# Reading an Interface: A Two-Helix Minibinder on PasA

## The starting design and how it sat

The target was the PasA protein from Atopomonas; the chain used here may be only one domain of it. The binder was a minibinder of 66 residues that met the target with two helices.

Target, PasA: MANEPYTRTNQKMYFAGLVLEQWRQSEAKPAPNQPALEQSLREAALFHLHGAALALGQEIASYYRLPIATADRVSSLVSKHNLEQHPGAELAELVEILYAEDSWLKALVTHYEALQRPVQPSALNKIDPAVQLIGRSSEQEDAAPLARETLSEWREQLKQLIMRLREGLNEW

Starting binder: NNIEIIIRLLKFIVRDLKRLRRLLKRLAEVGDSGSDEAEKIRRQIRYVIKFIIYYIESVIKRLAQQ

A model of the two together, with the target as the first chain:
Amino acid sequence: MANEPYTRTNQKMYFAGLVLEQWRQSEAKPAPNQPALEQSLREAALFHLHGAALALGQEIASYYRLPIATADRVSSLVSKHNLEQHPGAELAELVEILYAEDSWLKALVTHYEALQRPVQPSALNKIDPAVQLIGRSSEQEDAAPLARETLSEWREQLKQLIMRLREGLNEW
Amino acid sequence: NNIEIIIRLLKFIVRDLKRLRRLLKRLAEVGDSGSDEAEKIRRQIRYVIKFIIYYIESVIKRLAQQ
């Protein structure tokens, strides 16, 4: 029987690679709208990488015939609660990676989920200057956009994780 | 129930011990002439051992909670 999550995992990893390569090539001859182009490619890469991580979790859950195989978010599928209810070494490794300090997977999920939240346009608010002084932290204005190199590193980490966990899922 | 989970964990331990035995045999067969293949097999052995330890610790934890 074909494993649909297996195909989705491969497809999402392939799409992320295409997007990151297009981004890399665009840097050689930057367009006048390069920042907008890079944001579009950044969001596409995040979407595909998050989708691959989700599909990997679904692949593991489906192999063991777990009811959580239909979860639609990495954070819902890869959780300490699900691990307690369904102990398994592959799921345990995903939980370990996601909950680790300075986790690349946590960062990936966090950045992807940030794209899902509504953005409040500051121009529409006409905010009281006093509120702006109190809530204006220069640290938030210092945040750099997620770099292509970081997304490429996350893709490599995810590729290695997929390869490792799939070795346990193959018939021996 | 907890006993069913413990039995499943024990079955995973047996499965992975059999996998470990096969990997050790494969490593002996490859020797120095397959250094890249030997390194791959050694990584797989470390990973299988990590999984076996996880399963054993999980059994112990659940038994201690009874």
């Amino acid at each position: 029987m074909a494993n649909e999550p297996y195909t989705r995992t491969n497809q999402k990893m392939y799409f992320a690679g295409l997007v990151l390569e297009q981004w890399r090539q665009s840097e050689a001859k930057p367009a006048p709208n390069q920042p907008a182009l890079e944001q579009s490619l950044r969001e596409a890469a995040l979407f595909h990488l998050h989708g691959a991580a989700l599909a990997l979790g679904q692949e593991i859950a489906s192999y063991y015939r777990l009811p959580i195989a239909t979860a639609d978010r990495v954070s819902s599928l890869v959780s300490k609660h699900n691990l307690e209810q369904h102990p398994g070494a592959e799921l345990a490794e995903l939980v370990e990676i996601l909950y680790a300090e300075d986790s690349w997977l946590k960062a990936l999920v966090t950045h992807y989920e940030a794209l899902q939240r509504p953005v409040q346009p500051s121009a529409l608010n006409k905010i009281d200057p006093a509120v702006q002084l109190i809530g204006r932290s220069s640290e938030q204005e210092d945040a750099a956009p997620l770099a292509r190199e970081t997304l490429s590193e996350w893709r490599e980490q995810l590729k290695q994780l997929i390869m490792r966990l799939r070795e346990g899922l193959n018939e021996w | 129930n907890n006993i069913e989970i413990i039995i499943r964990l024990l079955k995973f331990i047996v499965r992975d011990l059999k996998r470990l035995r096969r990997l050790l045999k494969r490593l002996a067969e490859v020797g120095d002439s397959g250094s890249d293949e030997a390194e791959k097999i050694r990584r797989q052995i470390r990973y299988v051992i990590k999984f076996i330890i996880y399963y054993i610790e999980s059994v112990i934890k659940r038994l201690a909670q009874q």

Helix 1 of the binder ran from the target's Pro87 loop to its C-terminal end. Ile5 lay against Pro87, Phe12 against Tyr64, and Leu23 against Trp172. Arg15 hydrogen-bonded to Tyr64, while Arg19 reached the backbone of Gly168 and rested on Trp172.

Helix 2 covered the other side. Tyr54 and Tyr55 sat over Gly88 and Ala89 and hydrogen-bonded to the backbone there, with Phe51 beside them on Ala89. Arg62 paired with Glu84, and Lys50 with Glu96. Tyr47 rested on Glu93 and Arg164, and Gln44 hydrogen-bonded to Glu167.

Every structure and every verdict on binding below was computed from models; nothing was measured in a laboratory. Each round altered the working design, meaning the best one so far, and a variant replaced it only if it was predicted to bind better.

## Tyr64 and the Glu93–Arg164 edge

**Round 1.** Here Arg15Tyr and Tyr47His were examined together. Binding to the target was predicted to be greatly diminished by the pair, so the working design stayed as it was. Arg15 had hydrogen-bonded to the target's Tyr64, and Tyr47 had rested on Glu93 and Arg164. The model could not place the variant reliably, so there were no new contacts to compare. Losing the positive charge at position 15 may have hurt, but the two mutations cannot be separated.

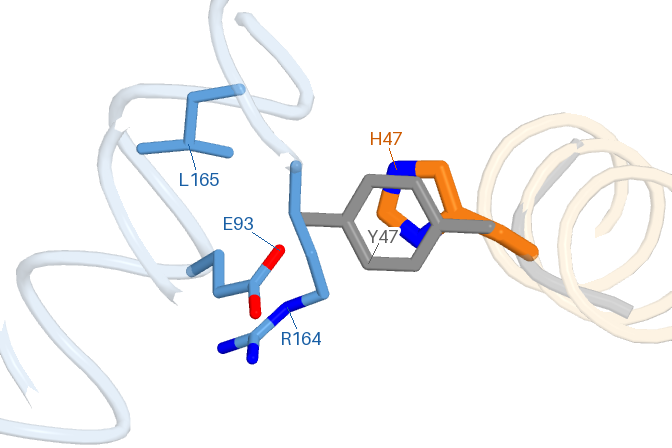
Close-up of Tyr47His, the variant laid onto the earlier design's pose, with the old side chain gray, the new one orange, and target residues Glu93, Arg164 and Leu165 blue. Dashes in these pictures mark polar contacts in a single prediction; a bond that most other predictions lack is treated as absent in the text.

**Round 2.** Binding of this binder to the target, given Arg15Tyr and Tyr47Trp, was predicted to drop sharply. The working design was kept. The same two contact points were at stake, and again the model settled on no dependable placement. A large aromatic at 47 in place of histidine did not rescue the combination. Since Arg15Tyr was common to both rounds, it is a reasonable suspect, though not a proven one.

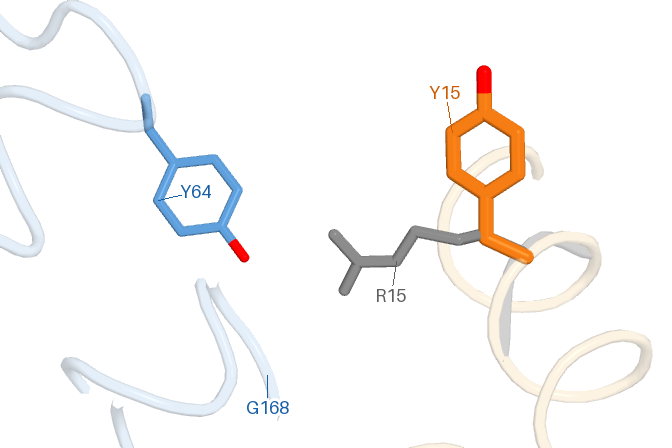
Close-up of Arg15Tyr, the variant laid onto the earlier design's pose, with target residues Tyr64 and Gly168.

## The Gly88–Ala89 turn and the charged edge

**Round 3.** Think of Tyr55Asn as a neutral mutation for predicted binding; it was not carried forward. Tyr55 had lain against Gly88 and Ala89 and hydrogen-bonded to the backbone of Ala89. Asn55 gave up the packing but kept that hydrogen bond, which may be why so little changed. Elsewhere, Arg15 gained contact with Gly168, including a hydrogen bond to its backbone, and Arg19 came to rest on Glu167, while Tyr54 lost its hydrogen bond to Gly88.

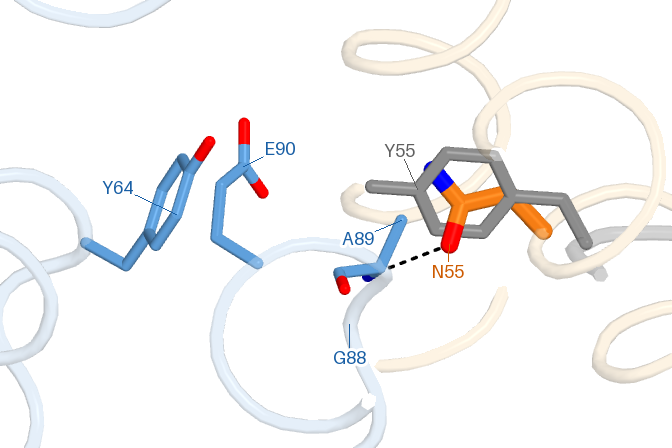
Close-up of Tyr55Asn with target residues Tyr64, Gly88, Ala89 and Glu90.

**Round 4.** With Phe12Ile and Tyr47Arg, predicted binding improved, and both mutations entered the working design. Arg47 formed a salt bridge with the target's Glu93, hydrogen-bonded to the backbone of Arg164, and lay along Arg164 and Leu165. The new positive charge opposite Glu93 probably helped, even with Arg164, of the same charge, close by. Ile12 only grazed Tyr64, where Phe12 had rested on it. Arg8 gained a hydrogen bond to the backbone of Pro87, and Lys50 lost its salt bridge with Glu96. The pair was tested together, so neither mutation can claim the gain alone.

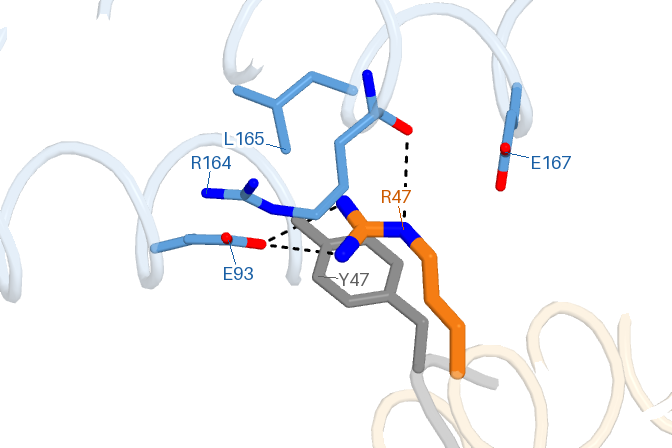
Close-up of Tyr47Arg with target residues Glu93, Arg164, Leu165 and Glu167.

**Round 5.** Outcome of Gln44Glu with Ile56Ser: the complex with the target was predicted to be strongly destabilized, and the working design stood. By this point Gln44 only skimmed Glu167, and Ile56 had no steady contact with the target. In the variant neither position touched it, and the binder adopted a different pose. Glu44 would bring a negative charge toward the negative Glu167, a plausible source of trouble, but the contacts do not show which mutation was responsible.

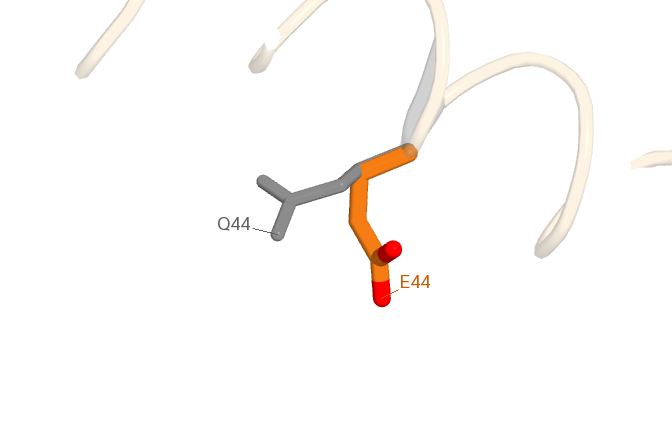
Close-up of Gln44Glu, the old binder laid onto the new pose, with no target residue close enough to be drawn.

**Round 6.** It seems that the variant with Arg19Trp and Arg47Trp was predicted to bind the target far less strongly than the working design, which was retained. Arg19 had hydrogen-bonded to the backbone of Gly168 and rested on Gly168 and Trp172; Arg47 had held Glu93 and the Arg164 region. No trustworthy placement emerged for the variant. Tryptophan carries no charge, so the salt bridge with Glu93 could not be kept, which may account for part of the loss.

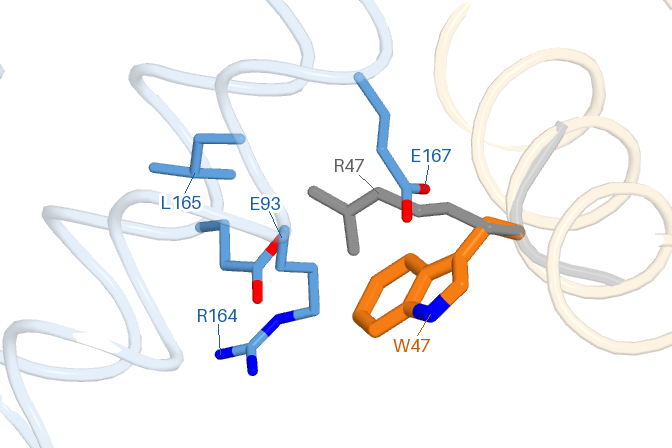
Close-up of Arg47Trp, the variant laid onto the earlier design's pose, with target residues Glu93, Arg164, Leu165 and Glu167.

## The Glu84–Gly88 loop

**Round 7.** Here Tyr55Glu and Arg62Leu were examined. Binding to the target was predicted to be greatly diminished by them, and neither was adopted. Tyr55 had covered Gly88 and Ala89, and Arg62 had paired with Glu84, hydrogen-bonded to its backbone and rested on Pro87. Both replacements lost steady contact with the target. Leucine cannot form a salt bridge with Glu84, a likely contributor. Ile12 did settle against Tyr64, but Leu23 lost Trp172 and Tyr54 lost its hydrogen bond to Gly88.

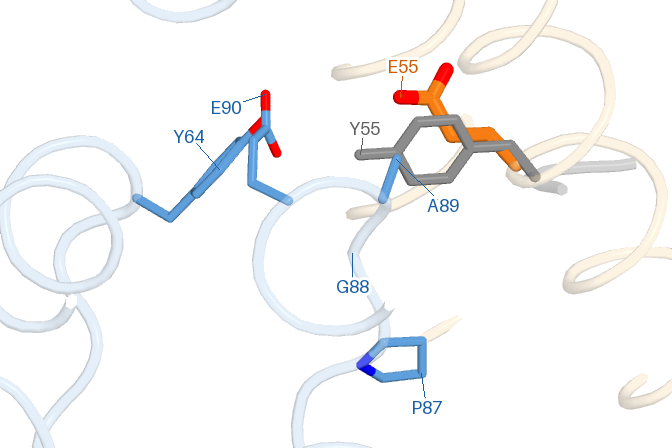
Close-up of Tyr55Glu with target residues Tyr64, Pro87, Gly88, Ala89 and Glu90.

**Round 8.** Binding of this binder to the target, given Arg8Ala and Arg15Glu, was predicted to fall steeply, so the working design was unchanged. Arg8 had hydrogen-bonded to the backbone of Pro87, and Arg15 to Tyr64. The variant had no reliable placement. Alanine's side chain cannot hydrogen-bond, and glutamate reverses the charge at position 15; either could have contributed.

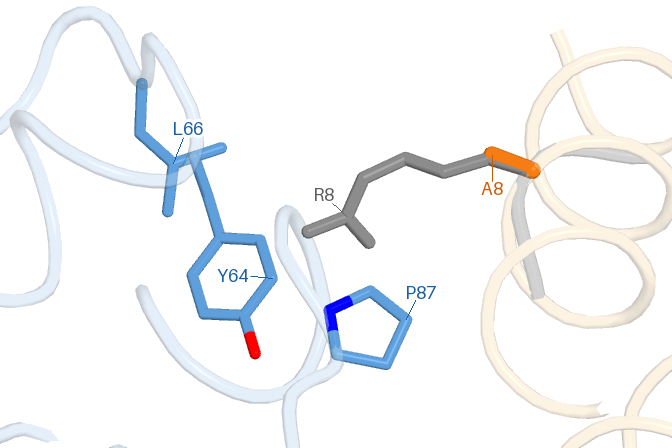
Close-up of Arg8Ala, the variant laid onto the earlier design's pose, with target residues Tyr64, Leu66 and Pro87.

**Round 9.** Think of Tyr54Ile as a severe downgrade to predicted binding; the working design kept its tyrosine. Tyr54 had hydrogen-bonded to the backbone of Gly88 and covered Gly88, Ala89 and Ala92. Ile54 touched only Pro87, and the pose shifted. Ile5, Leu9 and Arg8 all lost their contacts with Pro87, and Arg8 moved beside the target's Arg65, which has the same charge. Ile12 gained contact with Tyr64, without rescuing the result. This mutation was made alone, so the loss belongs to it. Isoleucine's inability to hydrogen-bond through its side chain is a likely reason.

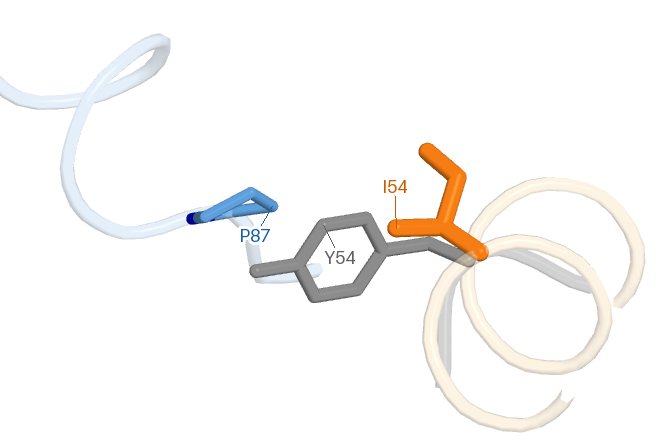
Close-up of Tyr54Ile, the old binder laid onto the new pose, with target residue Pro87.

## The Glu167–Trp172 end

**Round 10.** With Gln44Phe, predicted binding held steady, and the mutation was not carried forward. Gln44 had merely brushed Glu167, whereas Phe44 lay against both Glu167 and Trp172. More contact did not bring a better prediction. One possible reason is that an uncharged, nonpolar ring has little to offer the charge on Glu167.

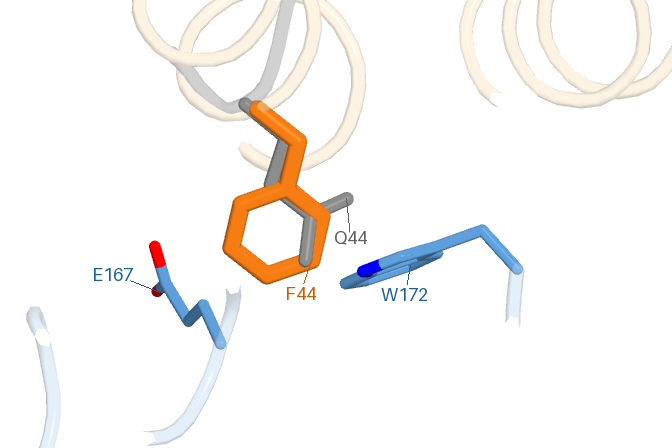
Close-up of Gln44Phe with target residues Glu167 and Trp172.

**Round 11.** Outcome of Leu9Phe with Arg47Trp: the complex with the target was predicted to be strongly destabilized, and the working design remained. Leu9 had rested on Pro87; Phe9 found no steady partner. Trp47 lay against Ala92, Glu93 and Glu96 in a different pose, without the salt bridge that Arg47 had made. The lost charge again offers a plausible reason, though Leu9Phe may share the blame.

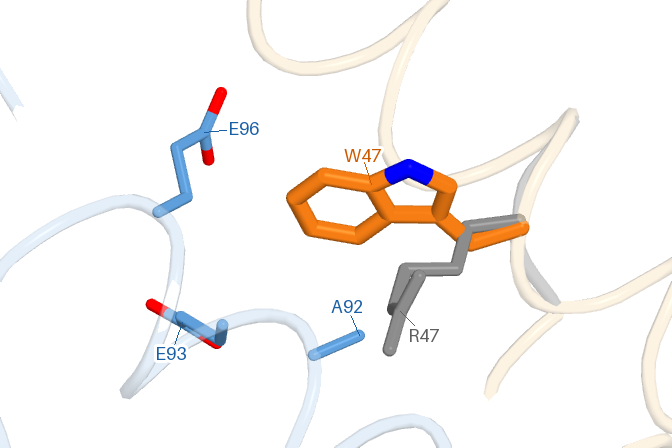
Close-up of Arg47Trp, the old binder laid onto the new pose, with target residues Ala92, Glu93 and Glu96.

**Round 12.** It seems that the Leu23Val variant was predicted to bind the target more strongly than the working design, and valine was carried forward. Both side chains rested on the target's Trp172. The only other recorded change was that Ile12 now lay against Tyr64. The smaller valine may have allowed a better fit, but the contacts explain the gain only in part.

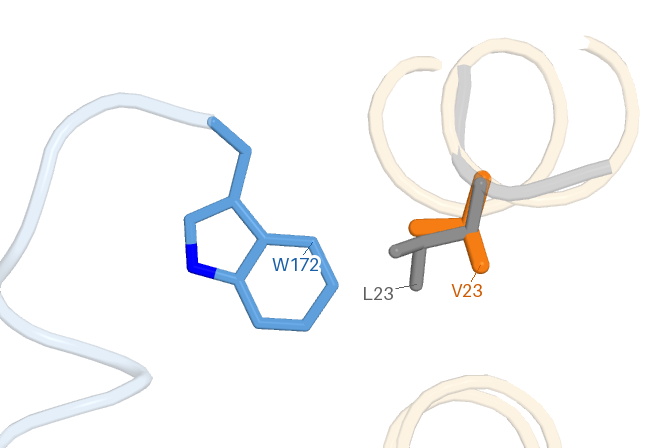
Close-up of Leu23Val with target residue Trp172.

**Round 13.** Here Val23Ala and Tyr55Asn were examined. Binding to the target was predicted to be greatly diminished by them, and the working design was kept. Val23 had rested on Trp172, and Tyr55 on Gly88 and Ala89. The model gave no dependable placement. Tyr55Asn had been neutral alone in an earlier background, so suspicion leans toward alanine, whose small side chain offers Trp172 less surface. That remains an inference.

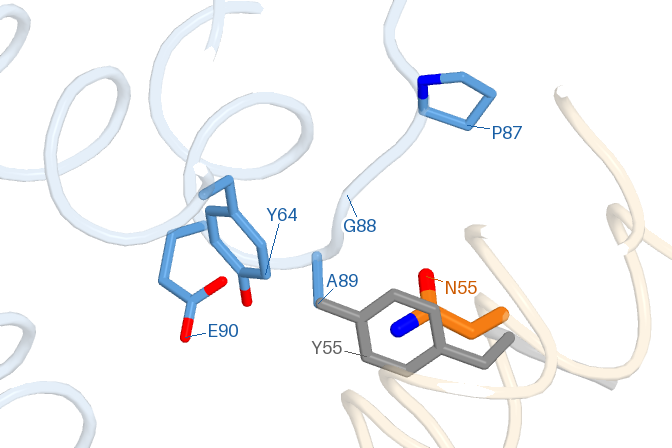
Close-up of Tyr55Asn with target residues Tyr64, Pro87, Gly88, Ala89 and Glu90.

## Both ends of the interface

**Round 14.** Binding of this binder to the target, given Arg22Lys and Tyr55Phe, was predicted to drop sharply; neither mutation was kept. Arg22 had rested on Trp172 and hydrogen-bonded to its backbone, and Tyr55 had hydrogen-bonded to the backbone of Ala89. Both new residues lacked steady target contacts in a different pose. Phenylalanine has no hydroxyl to make Tyr55's hydrogen bond, which may have mattered, but the role of Arg22Lys cannot be isolated.

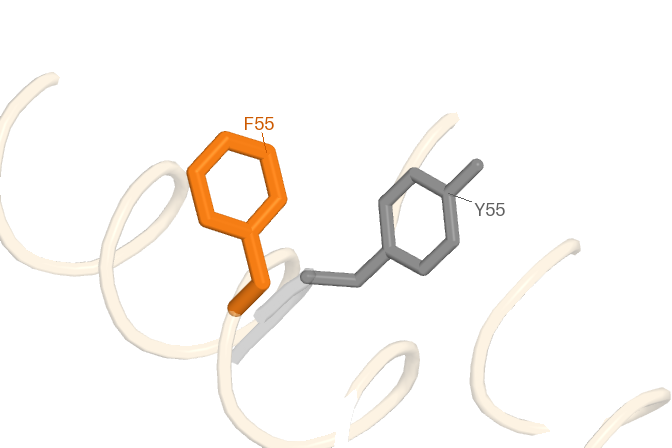
Close-up of Tyr55Phe, the old binder laid onto the new pose, with no target residue close enough to be drawn.

**Round 15.** Think of Gln44Lys and Ser58Glu, taken together, as an upgrade to predicted binding; both joined the working design. Lys44 lightly touched Glu167 and Trp172, where Gln44 had touched only Trp172. Glu58 lay against Pro87, which Ser58 had only grazed, but it also sat near Glu84, of the same charge. Lysine's positive charge near Glu167 is a plausible benefit, though the pair was not separated.

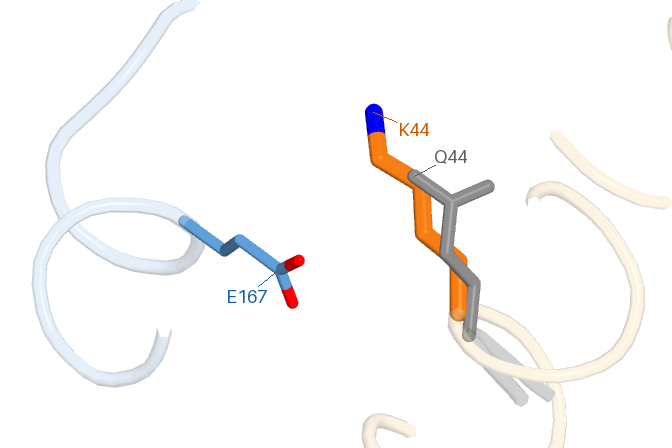
Close-up of Gln44Lys with target residue Glu167.

**Round 16.** With Arg19Met and Tyr54Gly, predicted binding weakened greatly, and the working design stood. Arg19 had hydrogen-bonded to Tyr63 and to the backbones of Gly168 and Asn170, and had rested on Trp172. Met19 only skimmed Ala89 and Glu90 in a different pose, and Gly54 touched nothing steadily. Glycine has no side chain to replace tyrosine's contacts, a likely part of the loss.

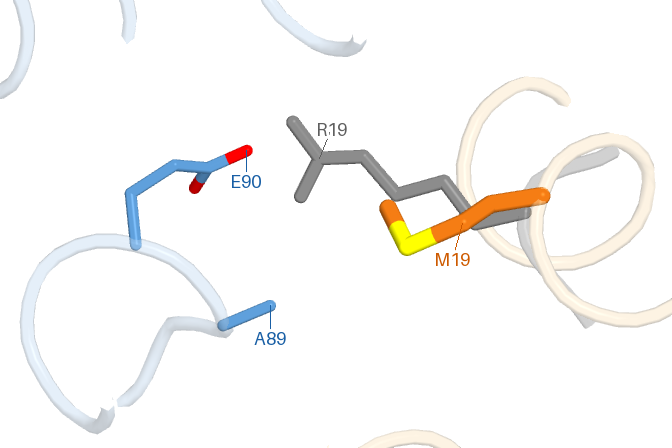
Close-up of Arg19Met, the old binder laid onto the new pose, with target residues Ala89 and Glu90.

**Round 17.** Outcome of Phe51Asn with Glu58Ser: the complex with the target was predicted to be essentially unchanged, and neither mutation was adopted. Phe51 had rested on Ala89 and Glu90; Asn51 kept only Ala89. Ser58 lost Pro87 but also removed the negative charge near Glu84, which may have offset some of the cost. Arg47 lost a salt bridge with Glu167.

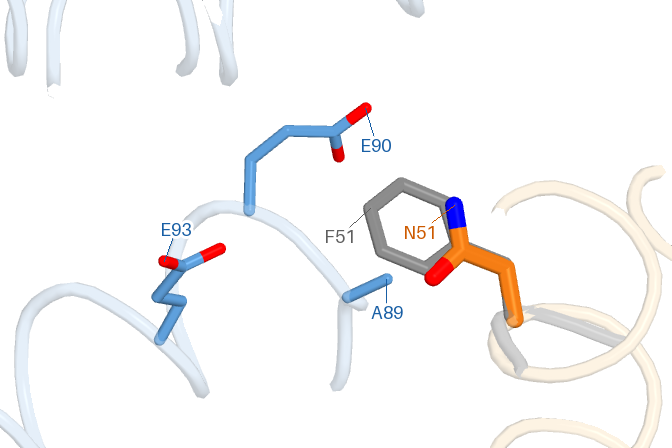
Close-up of Phe51Asn with target residues Ala89, Glu90 and Glu93.

**Round 18.** It seems that the variant with Ile12Pro and Arg15Thr was predicted to bind the target far less strongly than the working design, which was kept. Ile12 had rested on Tyr64, and Arg15 had hydrogen-bonded to Tyr63 and Tyr64. Both replacements lost steady contact. Arg8, Arg19 and Arg47 also lost bonds to the Pro87 backbone, the Asn170 backbone and Glu167, respectively. Proline tends to disrupt helices, which could explain such widespread losses, but Arg15Thr was present too.

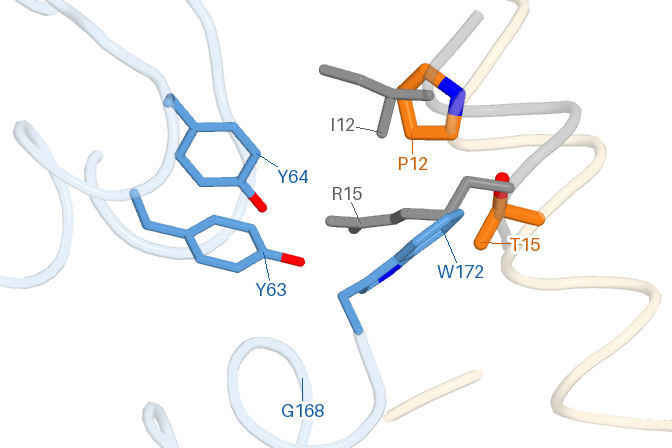
Close-up of Arg15Thr and Ile12Pro with target residues Tyr63, Tyr64, Gly168 and Trp172.

The overall best was the working design from Round 15, carrying Phe12Ile, Leu23Val, Gln44Lys, Tyr47Arg and Ser58Glu. It was predicted to bind far better than the starting design.

Final binder: NNIEIIIRLLKIIVRDLKRLRRVLKRLAEVGDSGSDEAEKIRRKIRRVIKFIIYYIEEVIKRLAQQ

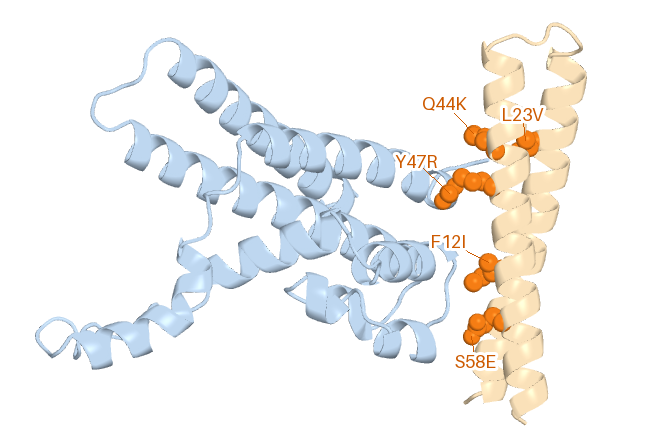
The whole final complex, with the target pale blue, the binder pale orange, and the side chains that differ from the start shown as orange spheres.

## What this target wants from a binder

At the Gly88–Ala89 turn, the predictions favor tyrosine at binder position 54. Its replacement by isoleucine was damaging on its own, and glycine fared badly in company. Position 55 is less strict: asparagine was neutral alone, while glutamate and phenylalanine appeared only in losing pairs. Position 51 may also tolerate a polar residue, since asparagine there, paired with Glu58Ser, cost little.

Along the target's Tyr63–Tyr64 and Gly168–Trp172 surfaces, the predictions favor keeping arginine at 15, 19 and 22. Every replacement tried there accompanied a large predicted loss, though always with a second mutation. The same caution applies to Arg8 near Pro87 and Arg62 at Glu84. At position 23, a compact valine against Trp172 was preferred to leucine, and alanine may be too small.

Facing Glu93 and Glu167, positive charge looks useful. Arginine at 47 belonged to an improving pair, and tryptophan there appeared only in losing ones. Lysine at 44 also came with a gain, phenylalanine was neutral, and glutamate accompanied a large loss. Near Glu84 the lesson is less clear: Glu58 arrived with an improvement, yet reverting it alongside Phe51Asn changed little.

The predictions therefore advise against removing Tyr54, and urge caution about giving up the arginines, placing negative charge near Glu167, or putting proline within helix 1. More contact alone is no guarantee of a better prediction, as Phe44 showed.